The target is a CMP/dCMP-type deaminase domain-containing protein: MDKHQRFLNAAFEISTTVLPVTKQGARLAALIVYKGKVLSVGTNRKKSHPFQNRYRKNDSAIYLHAETDAIKKALREKDDLSKCTLYIARARGSEKYGFNPGLARPCVGCMRAIVDFGIRKVFYTTNEIGVYEEL

The starting antibody Fv, with heavy (H:) and light (L:) chains each numbered sequentially: VH: EVQLLESGGGLVQPGGSLRLSCAASGLFIGNYKFTWVRQAPGKGLEWVSGISRNGDKTYYADSVKGRFTISRDNSKNTLYLQMNSLRAEDTAVYYCAKLNQFLNTINYWGQGTLVTVSS VL: DIQMTQSPSSLSASVGDRVTITCRSSQGIGFELAWYQQKPEKAPQSLIYAALILFSGVPSRFSGSGSGTDFTLTISNLQPEDFATYYCQQNFGYPLTFGGGTKVEIK

The predicted pose of the binder on its target:
Amino acid sequence: MDKHQRFLNAAFEISTTVLPVTKQGARLAALIVYKGKVLSVGTNRKKSHPFQNRYRKNDSAIYLHAETDAIKKALREKDDLSKCTLYIARARGSEKYGFNPGLARPCVGCMRAIVDFGIRKVFYTTNEIGVYEEL
Amino acid sequence: EVQLLESGGGLVQPGGSLRLSCAASGLFIGNYKFTWVRQAPGKGLEWVSGISRNGDKTYYADSVKGRFTISRDNSKNTLYLQMNSLRAEDTAVYYCAKLNQFLNTINYWGQGTLVTVSS
Amino acid sequence: DIQMTQSPSSLSASVGDRVTITCRSSQGIGFELAWYQQKPEKAPQSLIYAALILFSGVPSRFSGSGSGTDFTLTISNLQPEDFATYYCQQNFGYPLTFGGGTKVEIK
Repeated sequence: MDKHQRFLNAAFEISTTVLPVTKQGARLAALIVYKGKVLSVGTNRKKSHPFQNRYRKNDSAIYLHAETDAIKKALREKDDLSKCTLYIARARGSEKYGFNPGLARPCVGCMRAIVDFGIRKVFYTTNEIGVYEEL
Repeated sequence: EVQLLESGGGLVQPGGSLRLSCAASGLFIGNYKFTWVRQAPGKGLEWVSGISRNGDKTYYADSVKGRFTISRDNSKNTLYLQMNSLRAEDTAVYYCAKLNQFLNTINYWGQGTLVTVSS
Repeated sequence: DIQMTQSPSSLSASVGDRVTITCRSSQGIGFELAWYQQKPEKAPQSLIYAALILFSGVPSRFSGSGSGTDFTLTISNLQPEDFATYYCQQNFGYPLTFGGGTKVEIK
């Protein structure tokens, strides 16, 4: 198993613990990794934060929260995120019946944050088990 | 709430057989990986066996390979460990454990069932 | 097989202390290490996965760190309920081997 899939599996497991912000909302988690070490963990959160408002596209807040939450927390640890890798995972389903991965491509708002902070390596889950995409 | 309940332990003579059961509640086992872990009296934890989400792959510690068989019955929501050719060194508390969906980390443990192999 | 070496095998500490338990693997395992707690006469309970991530309900005084071959579990502000034996386990590849355990005794 390649190292990107291993980090995405960890992000996926974290995403299964996230309470959706809306009834149809996604469970999302993001990891920022530097030199093989997890620097921060972000999850989608209920409602606005000044940092989040800067980067939301519209009202699709769920996708914006995990990535921007991870970036905000990573900035507490490092001034320069340009050599970091971002991993984004989405979980669908329930613990009773099993979670499956979902498409976790960043929205336009989170893309602006990723570019603004210079993060060049971004990997995210797809709807297919064991398959990820690079942004 | 997720619970795992082992049963089928007991006293058995060397060379004998036992089948351990692990009944799950609060989740459907068909989409999860499971493992058996044992602990001899006064000793540490030892990984014994694992089974993949669909049951298409099984794994065994060298100490039990060829003697133990892990299996599942999704219709009964139950895992099994068939233990044949038992030896004194197999004496332990046996734990059924659920792994994370895509990781190999245990997130739920059963309470354990004692197997004693003795003349 | 990947061998896991835990140290110390036992330690004694007072309530309020900060204790550190180490785990070393015989080869690189990235971040794929878990920590478990076992109280006397009870089944183990899961504490940490992916070297650093707490399971739900685990107190924040527990933390994990490390990658590659060297890992630590730290308990800040040790509490009476933290008297237990702690095990690491590598989750990188089968067989999923455990460390030998560290018994923490409260003075």

All structures and binding changes described here are computed predictions, not laboratory measurements.

The first variant puts tyrosine in place of H:Phe102, in CDR-H3. No effect on affinity is expected. Either ring rests against the target's Asn9, Phe12, Pro101 and Ile129 (target residues carry no prefix), although a backbone hydrogen bond to Asn9 is lost. The added hydroxyl seems tolerated without contributing, and the starting design remains the current lead.

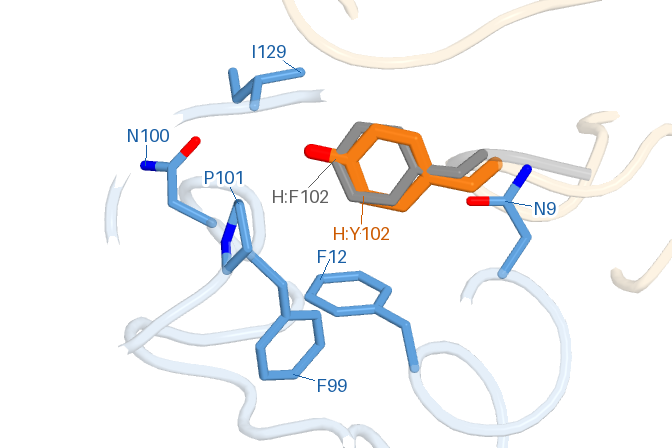
Tyrosine (orange) in place of H:Phe102 (gray), with target residues including Asn9, Phe12, Pro101 and Ile129 in blue. Each close-up shows one of several predicted models, with close polar atoms joined by dashes; the text follows the consensus of the predictions, so the two can differ.

Tryptophan in place of L:Glu32, in CDR-L1, is predicted to be strongly affinity-reducing. The glutamate lies against Arg6 and forms a salt bridge with it, which a bulky, neutral indole cannot do. Losing that charge pair is a plausible cause, but the variant cannot be placed reliably on the target.

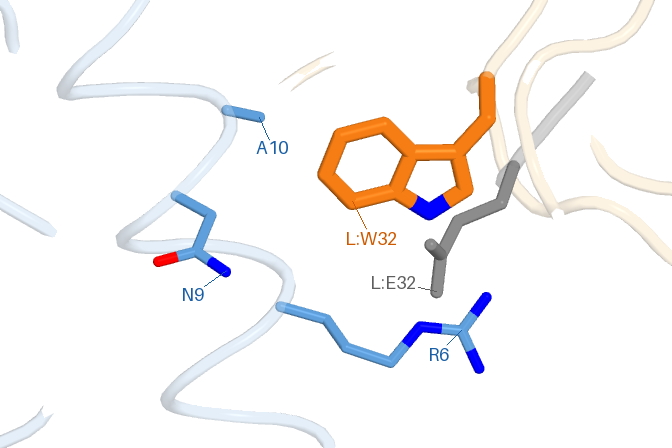
Tryptophan in place of L:Glu32, with target Arg6, Asn9 and Ala10.

With arginine in place of H:Leu103, in CDR-H3, the variant is predicted to perform far worse than the current lead. Leucine fits against Asn9, Ala10 and Glu13 on a target helix. No dependable binding mode emerges for arginine; its long, charged side chain may not fit here, even with an acidic residue nearby.

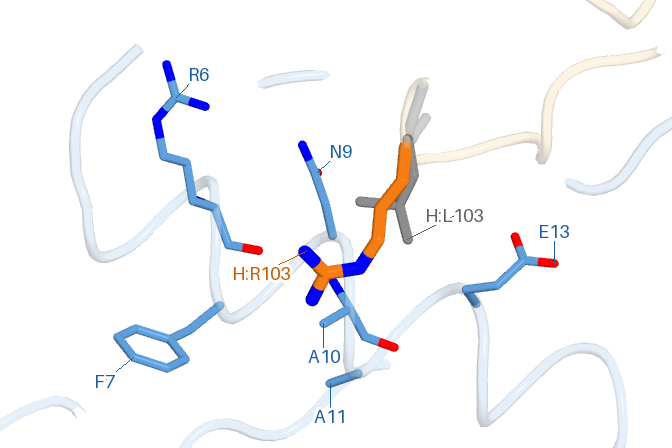
Arginine in place of H:Leu103, laid onto the earlier design's pose beside target Asn9, Ala10 and Glu13.

For glutamate in place of L:Phe31, in CDR-L1, affinity is estimated to be far lower than the current lead's. The phenyl ring covers Arg6, Phe7 and Ala10. The variant's own contacts are uncertain, but a carboxylate is costly to remove from water and probably suits this largely nonpolar patch poorly.

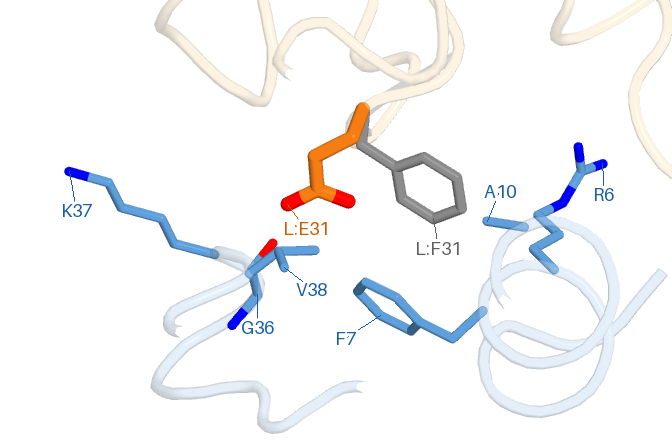
Glutamate in place of L:Phe31, superimposed on the earlier design's pose near target Arg6, Phe7 and Ala10.

Isoleucine in place of L:Gly30, also in CDR-L1, has a beneficial predicted effect on affinity. Glycine makes no lasting contact with the target, whereas isoleucine reaches Phe7. The gain likely comes from extending the hydrophobic contact that neighboring L:Phe31 already makes with that ring. This variant becomes the current lead.

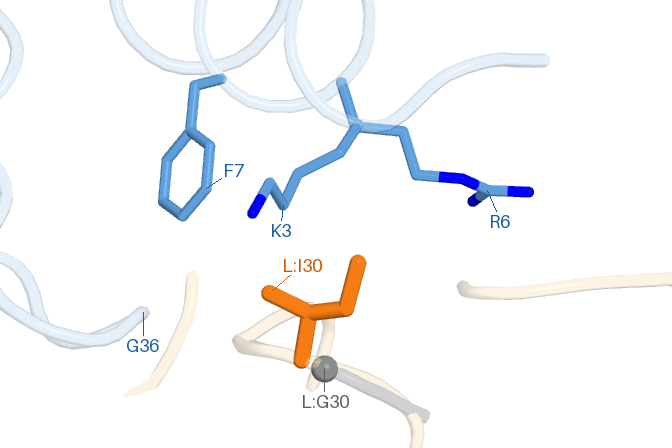
Isoleucine in place of L:Gly30, with target Lys3, Arg6, Phe7 and Gly36.

Alanine in place of H:Leu27, in CDR-H1, is computed to be affinity-neutral. Leucine leans on Lys96 in a target loop, while alanine only grazes Glu95 and Lys96. The leucine's contact therefore appears to contribute little by itself. The change is not kept.

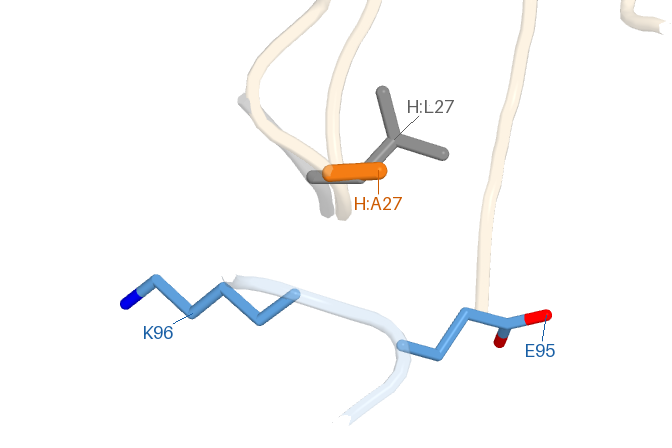
Alanine in place of H:Leu27, with target Glu95 and Lys96.

A variant with arginine in place of the framework residue L:Tyr49 is expected to perform worse than the current lead. Tyrosine lies across Glu13 and Ile14. Arginine merely brushes these and Thr17, forming no salt bridge with Glu13. A new contact between L:Ile53 and Val41 apparently cannot make up for the ring's broad packing surface.

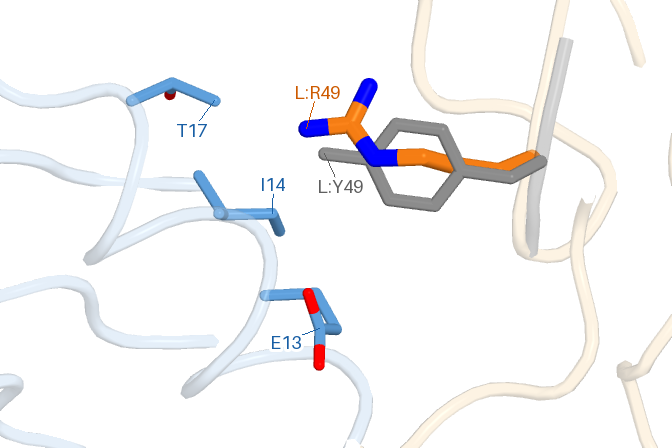
Arginine in place of L:Tyr49, with target Glu13, Ile14 and Thr17.

With leucine in place of H:Asn100, in CDR-H3, estimated affinity is higher than the current lead's. Both side chains sit against Glu13, so the contacts differ elsewhere. H:Arg53 gains a hydrogen bond to the target's Asn100, H:Tyr32 settles against Glu95, and H:Asn31 trades its hydrogen bond to the Tyr97 backbone for contact with Gly98. Leucine resembles asparagine in shape but is nonpolar, and may help seat the heavy-chain loops. This variant, which retains L:Ile30, becomes the current lead.

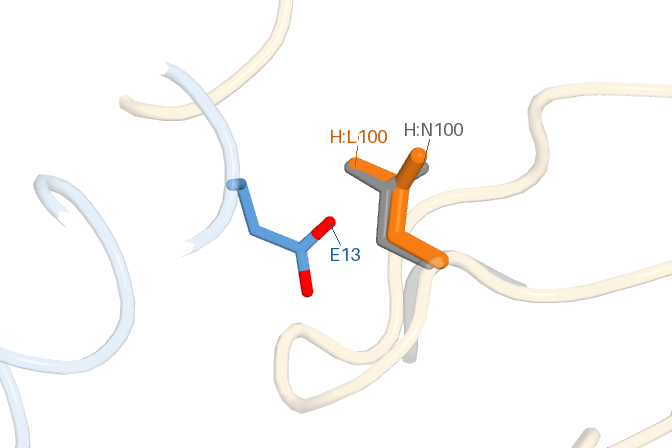
Leucine in place of H:Asn100, with target Glu13.

Tyrosine in place of H:Asn107, further along CDR-H3, has no expected effect on affinity. Old and new residues alike only skim Glu95. The larger side chain seems to find no additional surface to bury, and the asparagine stays.

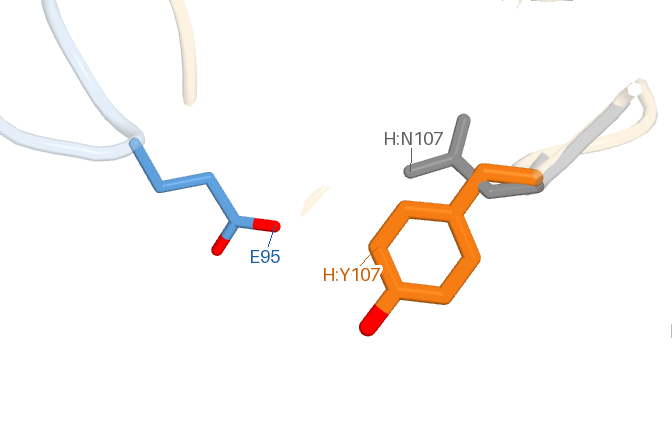
Tyrosine in place of H:Asn107, with target Glu95.

Tryptophan in place of L:Phe31 is classed by the prediction as strongly affinity-reducing. The indole keeps Phe7 and Ala10 and adds the target's Leu31 and Val38, but gives up Arg6. Touching more residues need not mean a better fit: this site seems to suit the size and placement of the smaller ring.

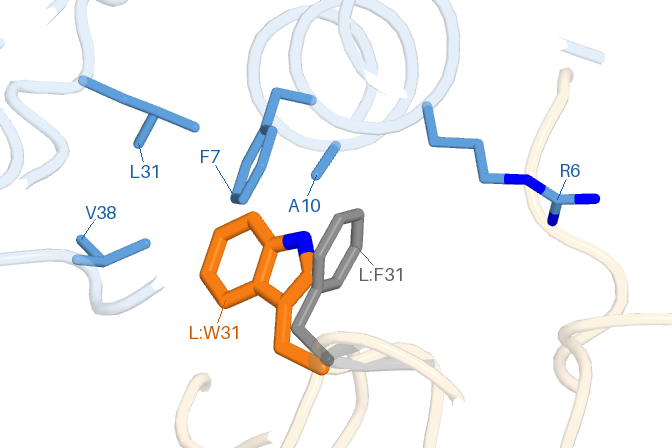
Tryptophan in place of L:Phe31, with target Arg6, Phe7, Ala10, Leu31 and Val38.

Glutamate in place of L:Phe31 is tried again, now alongside L:Ile30 and H:Leu100, and is predicted to perform far worse than the current lead. Glutamate hydrogen-bonds to the Val38 backbone, but the packing against Arg6, Phe7 and Ala10 disappears, as does that of H:Tyr32 against Glu95. Together with the tryptophan result, this suggests that the position needs to cover the whole helical patch.

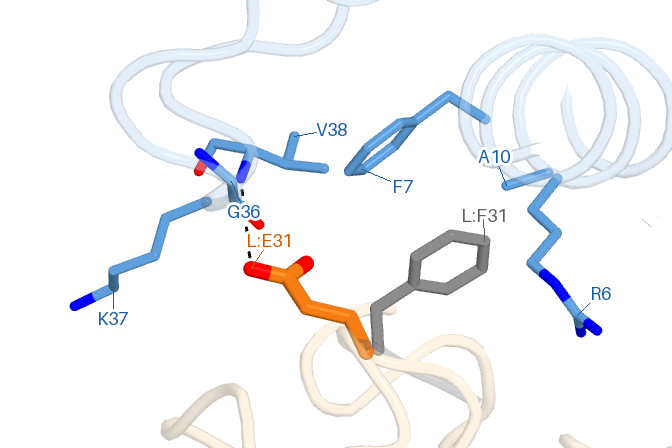
Glutamate in place of L:Phe31, with target Arg6, Phe7, Ala10 and Val38.

For methionine in place of H:Leu27, affinity is estimated to be lower than the current lead's. Close contact with Lys96 gives way to a glancing touch on Glu95 and Lys96. Alanine does the same without penalty, so that alone does not explain the result. The cost may lie elsewhere: H:Arg53 loses its hydrogen bond to the target's Asn100, which the lead lacked when alanine was tried, while H:Asn31 regains its bond to the Tyr97 backbone.

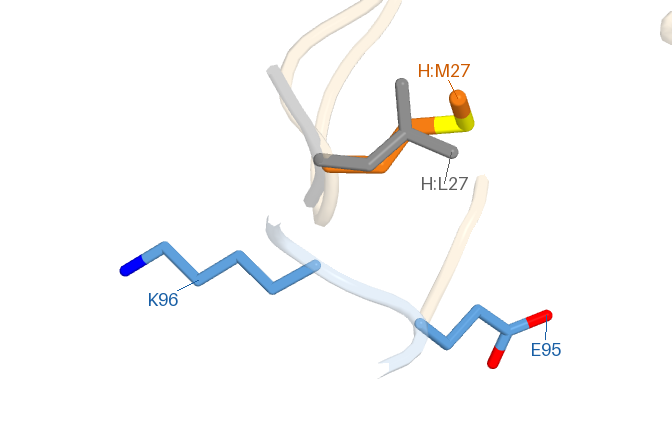
Methionine in place of H:Leu27, with target Glu95 and Lys96.

Histidine in place of L:Glu32 has a detrimental modelled effect on affinity. The salt bridge with Arg6 becomes a hydrogen bond, and the L:Phe92 backbone loses its own bond to that arginine. Histidine is mostly uncharged at neutral pH, so this result, like the one for tryptophan here, points to the value of a negative charge.

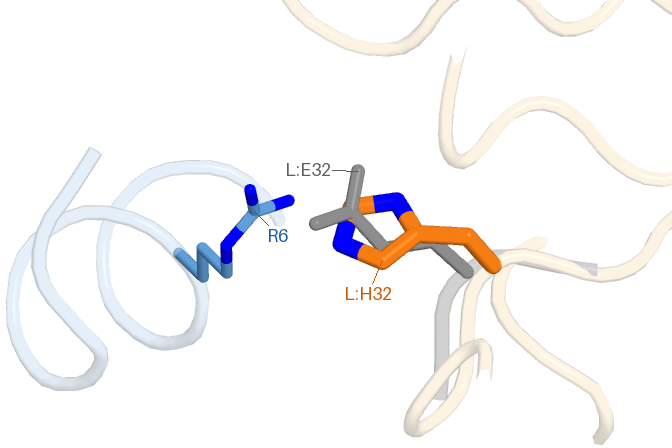
Histidine in place of L:Glu32, with target Arg6.

Isoleucine in place of H:Leu100 is predicted to be strongly affinity-reducing. It still meets Glu13, but much of the rearrangement seen with leucine reverses. H:Tyr32 no longer packs against Glu95, H:Arg53 loses its bond to the target's Asn100, and H:Asn31 returns to the Tyr97 backbone. Isoleucine branches closer to the backbone than either leucine or asparagine, which may strain the loop. Hydrophobicity alone seems insufficient.

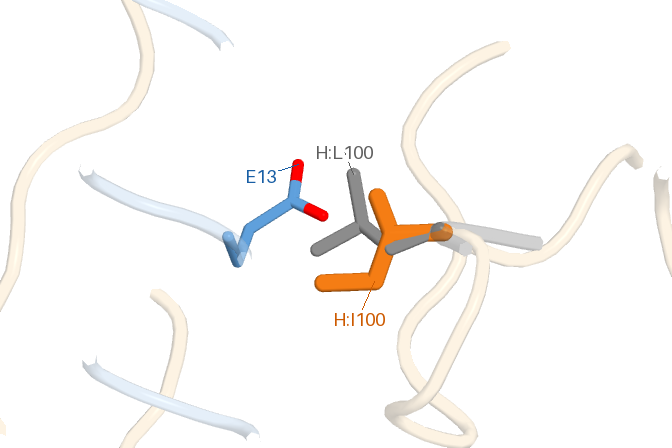
Isoleucine in place of H:Leu100, with target Glu13.

The best design overall carries isoleucine in place of L:Gly30 and leucine in place of H:Asn100. Its interface is modelled with confidence, and it is predicted to bind far better than the starting antibody.

Its sequence: VH: EVQLLESGGGLVQPGGSLRLSCAASGLFIGNYKFTWVRQAPGKGLEWVSGISRNGDKTYYADSVKGRFTISRDNSKNTLYLQMNSLRAEDTAVYYCAKLLQFLNTINYWGQGTLVTVSS VL: DIQMTQSPSSLSASVGDRVTITCRSSQGIIFELAWYQQKPEKAPQSLIYAALILFSGVPSRFSGSGSGTDFTLTISNLQPEDFATYYCQQNFGYPLTFGGGTKVEIK

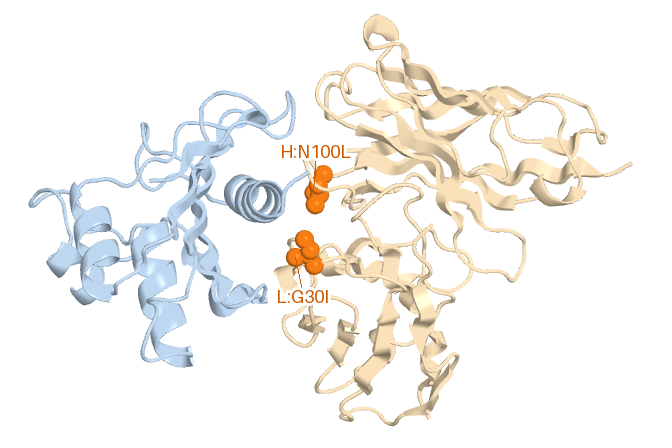
The final complex, with the target pale blue, the binder pale orange, and the L:Ile30 and H:Leu100 side chains as orange spheres.

Against this target, the predictions favor well-fitted, mostly nonpolar side chains along the helix from Arg6 to Ile14. In the light chain, that means L:Ile30 and L:Phe31 over Phe7, the ring of L:Tyr49 over Glu13 and Ile14, and acidic L:Glu32 paired with Arg6. In CDR-H3, it means leucines at H:100 and H:103 against Glu13, and phenylalanine or tyrosine at H:102.

The stretch from Glu95 to Asn100 appears to call for hydrogen-bond partners, supplied by the H:Phe28 backbone, H:Tyr32, H:Arg53, H:Gln101 and H:Tyr108. Alanine at H:27 and tyrosine at H:107 are tolerated without predicted gain. The predictions disfavor charges at L:31, L:49 and H:103, loss of the charge at L:32, a larger ring at L:31, methionine at H:27 and β-branched isoleucine at H:100.